Student: Which surface of the target, bacterial glycine cleavage system H protein, does this 83-residue minibinder cover? Here are the sequences.

Target: MIVIEHFLGQSVEVPDDRRYHIPQGLWCCKQDAFLVFGLTQPALVLMGGIKDVDWLRQEGEPVQSGDSAIFAITGKILYLETPIPGTVHYHKTLKEHLDILGKDPYGEGWLFKIRPVGDPWEAYHSLALPEKYLASLQASEGCKNPQGLKGGVSGICKAVYSGIGQQKLSKS

Starting binder: NNERERRVLERQAPKIYAFLLKLLAKNFGRPVRNFNVYVDTFRGKPYFVIDLPERYWIPDVIDAIRGELRKLYFEEKARRAAQ

Predicted structure:
């Protein structure tokens, strides 16, 4: 586990033993012929938690990369898309125990599995390594607001970085 | 295409707003109007924002919102298949 101590005012963890779909903040583990996907703890923090999920596909339905598979209801309505082509298989009981997303995001908090079209190892290796995902988080609102401040300091920083005529400062 | 998807969500947002007006009045016994529905982007993808005070996110409201979102999603999918 790699720990980010201050991520939008929270401590979050990122495993170093798996791969990632960076655009959606999904972790991936390979289990035999399946790739198992779930939301990372940083992704859950950035979403503001999950109030509900809904399955948009049938169990075992063929999907392409980028097909919408899940609604995630947060205060925002996000479509979660399948990162790779294959058949999609849901965590059927998750809707009844959504608190597990926060309690065990990297284990029982998985969302769906994909049985890839081709070689599962090739599909797995197409996903990002942990260090690349961690680097992507440095540009996120979580790392840019490590204390989780609501509006105050962020408002001042926004004015500075908006380029209101005097300064062009691009420090992360 | 994200621009096409954005335009779809922009057409759907007023429907969700109207749905919420009815839903919240039903569940809370009075008009509730201190909310908004709009489209924003997250990591290049368009999505709805339902800017609704936390006290209104009760299980019955959440379930109804999920049902309406599912309905709109499959209506749009069917509309595209008919083109």
């Amino acid at each position: 586990m790699i720990v980010i101590e201050h991520f939008l005012g929270q401590s979050v963890e990122v495993p170093d033993d798996r791969r990632y779909h960076i655009p959606q903040g999904l972790w991936c583990c390979k289990q035999d012929a399946f790739l198992v996907f779930g939301l990372t703890q940083p992704a859950l923090v950035l979403m503001g938690g999950i109030k509900d999920v809904d399955w948009l596909r049938q169990e075992g339905e063929p999907v392409q990369s980028g097909d919408s598979a899940i609604f995630a209801i947060t205060g925002k309505i996000l479509y979660l898309e399948t990162p790779i082509p294959g058949t999609v298989h849901y965590h059927k009981t998750l809707k009844e125990h959504l608190d597990i997303l926060g309690k065990d995001p990297y284990g029982e908090g998985w969302l769906f599995k994909i049985r890839p079209v081709g070689d599962p190892w090739e599909a797995y290796h197409s996903l990002a390594l942990p260090e690349k995902y961690l680097a992507s988080l440095q540009a996120s609102e979580g790392c840019k607001n490590p204390q989780g401040l609501k509006g105050g300091v962020s408002g001042i920083c926004k004015a500075v970085y908006s380029g209101i005529g005097q300064q062009k400062l691009s420090k992360s | 295409n994200n621009e096409r998807e954005r335009r779809v969500l922009e057409r759907q947002a007023p429907k969700i707003y109207a749905f919420l007006l009815k839903l919240l009045a039903k569940n809370f016994g009075r008009p509730v109007r201190n909310f908004n529905v709009y489209v924003d982007t997250f990591r290049g993808k368009p999505y709805f924002v339902i800017d609704l005070p936390e006290r209104y996110w009760i299980p019955d409201v959440i379930d109804a919102i999920r049902g309406e979102l599912r309905k709109l999603y499959f209506e749009e999918k069917a509309r595209r298949a008919a083109q």

Tutor: Mostly strands, where a hydrophobic patch of target F71, I73 and I77 adjoins the charged K51, D52 and D54. The binder's second strand pairs with the target backbone at G75 and I77, and its second helix crosses the patch. All structures and binding outcomes here are computed, not measured.

Student: The first round is Y47M, in the binder's second strand, where tyrosine rests against target K76 and L78. Is this substitution expected to enhance or reduce affinity?

Tutor: It is expected to do neither. Methionine reaches the same residues, so the ring seems dispensable. The baseline, our best design so far, remains the starting binder.

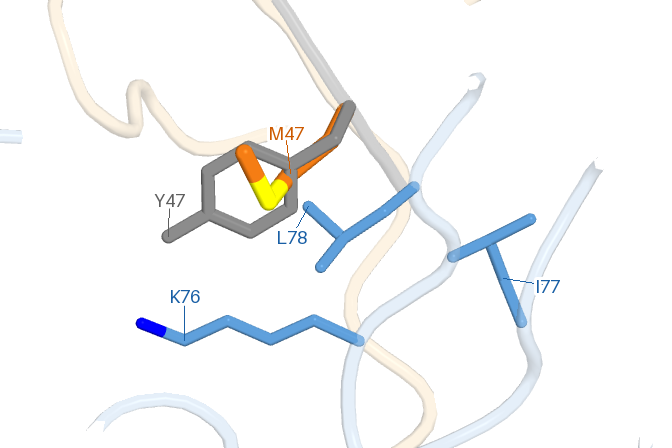
Y47M near target K76, I77 and L78, with the old side chain gray, the new one orange and target residues blue. Each close-up shows one of several predicted models, with close polar atoms joined by dashes; the discussion ignores those that don't recur across predictions.

Student: In the second helix, binder I62 lies against target K51 and D52. Is binding impaired by I62Q?

Tutor: Yes, predicted binding is impaired. The variant has no reliable placement, so I can only infer that a polar amide covers those side chains' carbon stems less well.

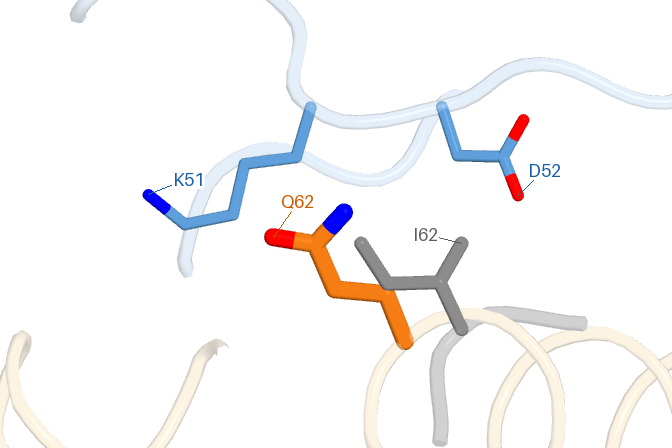
I62Q beside target K51 and D52.

Student: Further along that helix, L69 meets target F71, I73 and I77. Would ordering L69V give me a better binder?

Tutor: Yes, a far better one by prediction, and it becomes the baseline. Valine keeps target F71 and I77 but leaves I73. The binder shifts, bringing its F42 onto target Y161 and its R70 onto target F71. A shorter side chain may let the helix settle more comfortably.

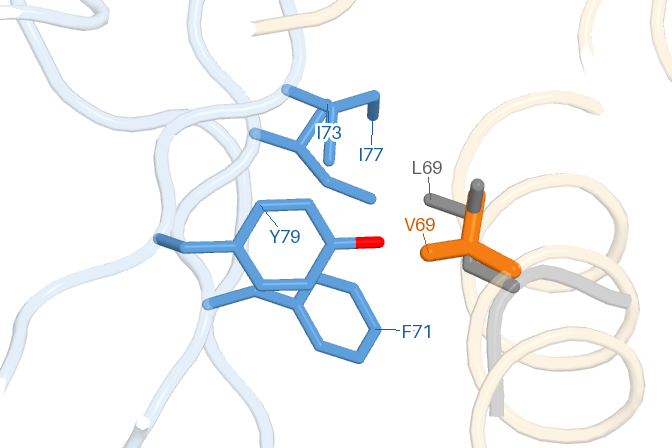
L69V among target F71, I73, I77 and Y79.

Student: Binder R70 forms a salt bridge with target D54, hydrogen-bonds to the W55 backbone and leans on F71. Does R70E bind more tightly than the baseline?

Tutor: No; modelled binding is far weaker, with no dependable pose. Glutamate probably repels target D54, and it cannot donate that hydrogen bond.

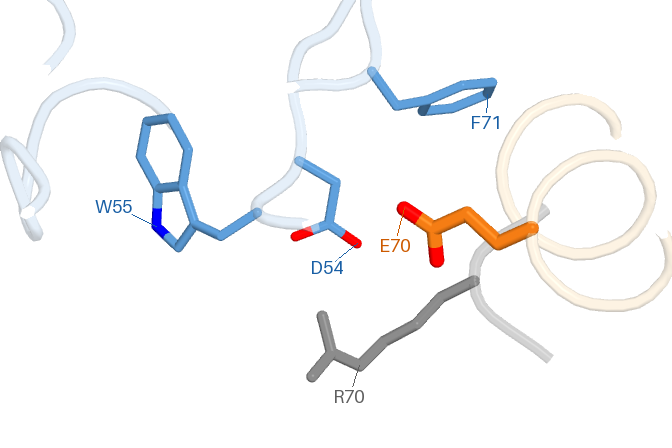
R70E near target D54, W55 and F71.

Student: Binder R43, in a loop, has no stable target contact in this baseline. Should I expect R43M to raise or lower affinity?

Tutor: Expect it to fall. Methionine only grazes target I164 and G165, and the contacts don't explain the loss.

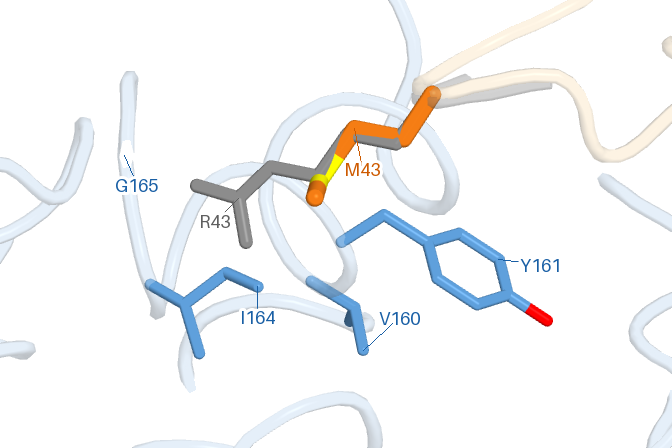
R43M with target V160, Y161, I164 and G165.

Student: Binder V69 sits on target F71 and I77. Does V69D impair binding?

Tutor: Yes, severely in the prediction, which yields no convincing complex. Burying a charge against hydrophobic residues is probably too costly.

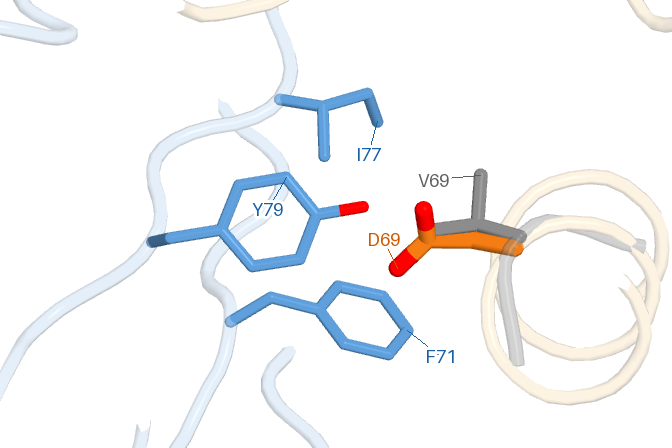
V69D laid onto the earlier design's pose, near target F71, I77 and Y79.

Student: The binder's loop residue W57 covers target K51, I73 and G75. Would W57N give me a better binder?

Tutor: No, a much worse one is predicted, and its placement is uncertain. Small, polar asparagine presumably cannot replace tryptophan's broad packing surface.

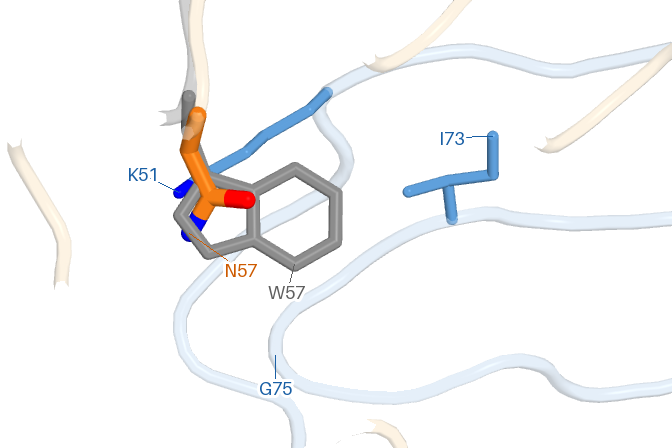
W57N beside target K51, I73 and G75.

Student: Binder F74, in the second helix, touches target L56. Does the F74L variant bind more tightly?

Tutor: No; computed binding is weaker. Leucine makes no lasting contact, and binder R70 stops packing against target D54. Hydrophobicity without enough reach seems insufficient.

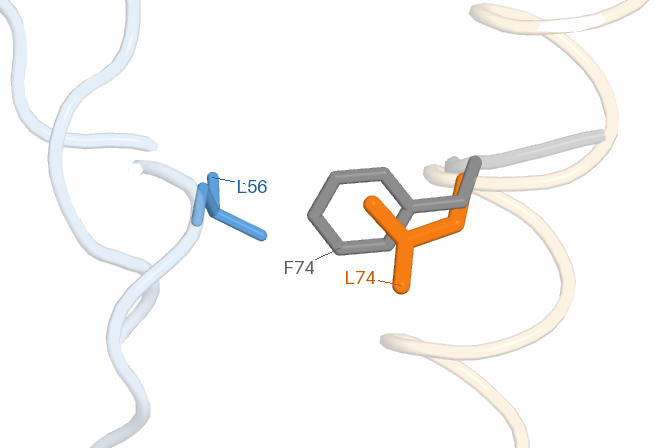
F74L near target L56.

Student: Binder Y47 now contacts just target K76. Is Y47Q expected to enhance or reduce affinity?

Tutor: Neither is expected, so the baseline stands. Glutamine meets target L78 instead, the pose moves, and binder F42 leaves target Y161. The position appears to tolerate a polar side chain.

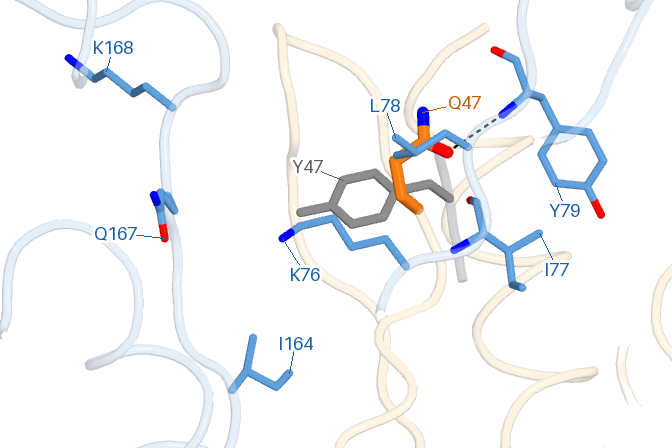
Y47Q with target K76, I77, L78 and Y79.

Student: Returning to binder F74 on target L56, is binding impaired by F74V?

Tutor: Yes, the predicted loss is large. That contact disappears, as does binder R70's packing on target D54. Valine is shorter than leucine and less suited to helices, which may explain the steeper fall.

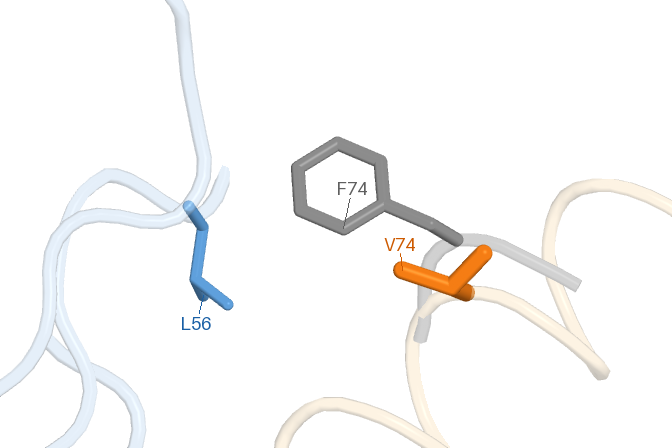
F74V near target L56.

Student: Would ordering Y47V, replacing the tyrosine against target K76, give me a better binder than I have now?

Tutor: Yes, it is predicted to be better, and it joins L69V in the baseline. Valine meets target L78, and as the pose shifts, binder F42 trades target Y161 for K76 and L78. Glutamine also reaches L78 without benefit, so valine's preference for strands or the relocated F42 may make the difference.

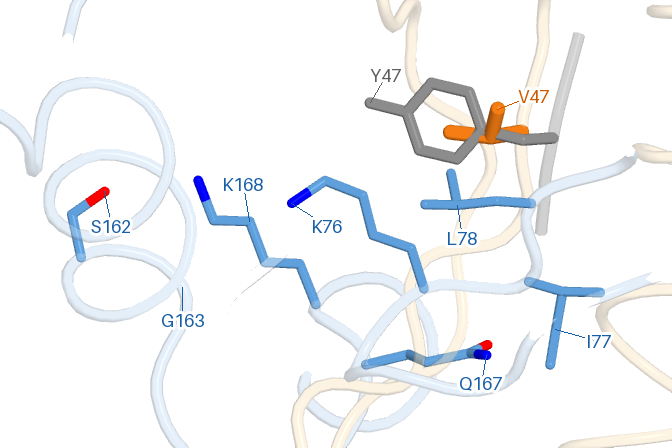
Y47V with target K76, I77 and L78.

Student: Y38, in the binder's first strand, has no consistent partner on the target. Does Y38L bind more tightly?

Tutor: No, modelled binding is essentially unchanged, and tyrosine stays. Leucine finds no partner either, which is probably why.

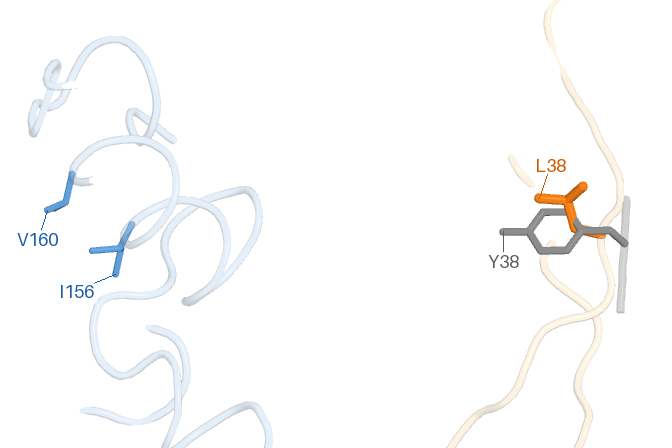
Y38L with target I156 and V160.

Student: In the second strand, binder F48 meets target I77 through both packing and a backbone hydrogen bond. Is F48I expected to raise or lower affinity?

Tutor: It is expected to raise it, and it is carried forward. Both interactions persist, so the contacts don't explain the gain. Isoleucine, branched near the backbone, may steady the paired strand.

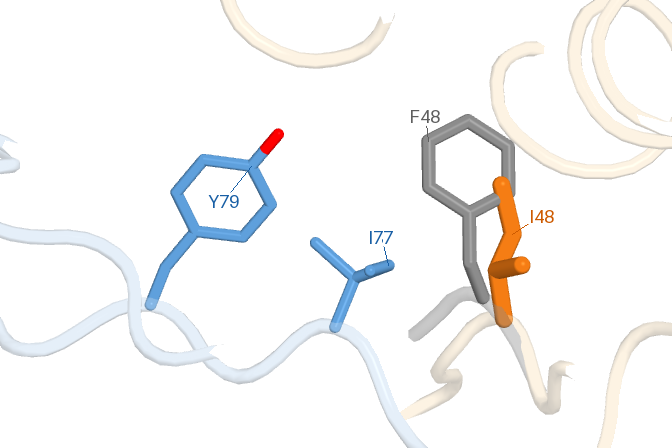
F48I beside target I77 and Y79.

Student: Its neighbour, binder V49, rests on target K76. Is binding impaired by V49Q?

Tutor: No, predicted binding is preserved. Glutamine hydrogen-bonds to target K76 and the G75 backbone, perhaps only repaying the cost of shedding water. The baseline keeps valine.

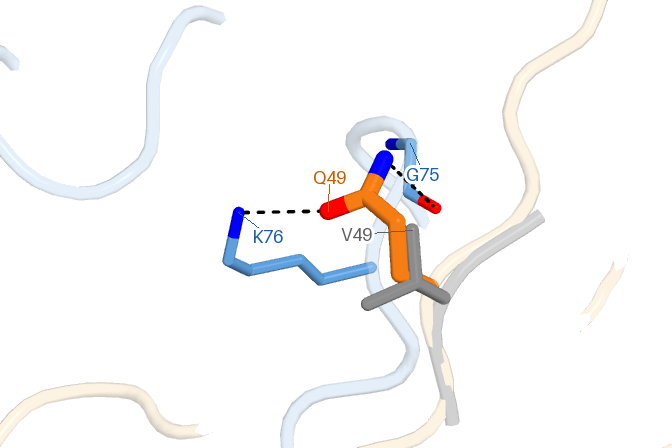
V49Q beside target G75 and K76.

Student: On the same strand, K45 forms a salt bridge with target E81. Would K45Q give me a better binder?

Tutor: No, an equivalent one by prediction, so lysine stays. Glutamine loses the bridge without a steady replacement, suggesting that this charge pair adds little.

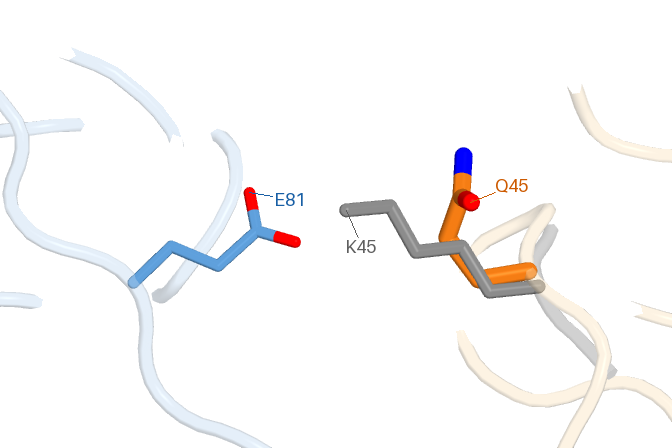
K45Q near target E81.

Student: V69L restores the starting residue where valine contacts target F71 and I77. Does it bind more tightly than the baseline?

Tutor: No; computed binding is far weaker. Leucine touches both and adds target I73, but more contact need not mean better fit. As the third round suggests, its bulk may hinder the helix's seating.

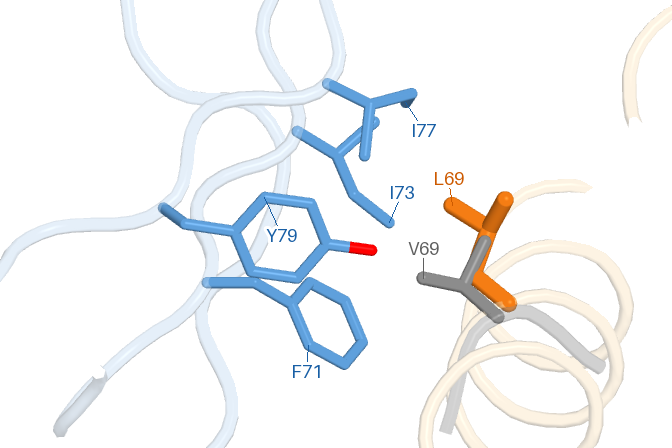
V69L among target F71, I73, I77 and Y79.

Student: Binder R43 now hydrogen-bonds to the backbone of target P23 and Q24 and lies against Q24. Is R43E expected to enhance or reduce affinity?

Tutor: It is expected to do neither, and arginine stays. Glutamate merely brushes target L46, S140 and E141, so those hydrogen bonds appear dispensable.

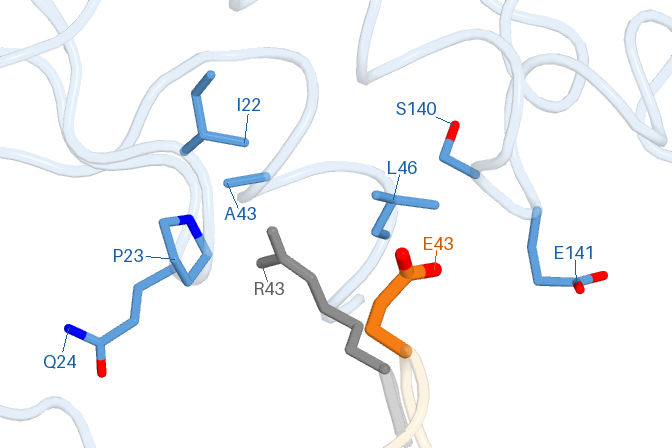
R43E with target P23, Q24, L46, S140 and E141.

Student: Which design ranks highest overall?

Tutor: The one combining Y47V, F48I and L69V. It is predicted to bind far better than the start, with a confidently modelled interface.

Final binder: NNERERRVLERQAPKIYAFLLKLLAKNFGRPVRNFNVYVDTFRGKPVIVIDLPERYWIPDVIDAIRGEVRKLYFEEKARRAAQ

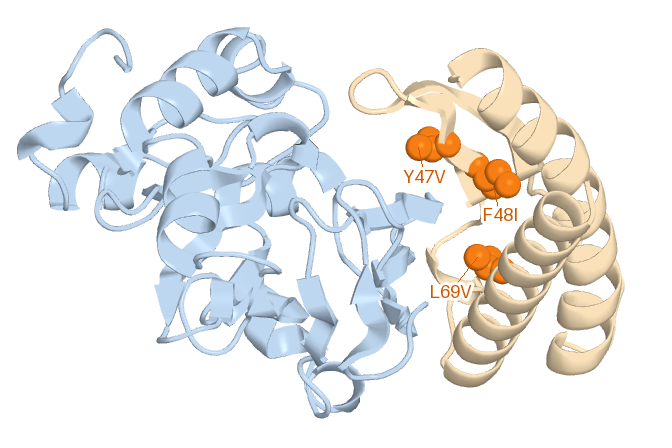
The final complex, with the target pale blue, the binder pale orange and side chains that differ from the start as orange spheres.

Student: So what does this target want from a binder?

Tutor: The predictions favor a strand paired with target G75 and I77 through binder I50 and I48, with compact, branched hydrophobic side chains at 47 and 48. On the helix, they favor a small nonpolar valine at 69 against target F71 and I77, isoleucine at 62, a positive arginine at 70 facing target D54, and phenylalanine at 74 reaching target L56. In the loop, they favor broad tryptophan at 57.

They disfavor leucine or aspartate at binder position 69, charge reversal at 70, polar amides at 57 and 62, and smaller side chains at 74. Binder positions 38, 45 and 49 tolerate the substitutions tried without gaining from them, while 43 accepts glutamate but, in an earlier baseline, fares worse with methionine.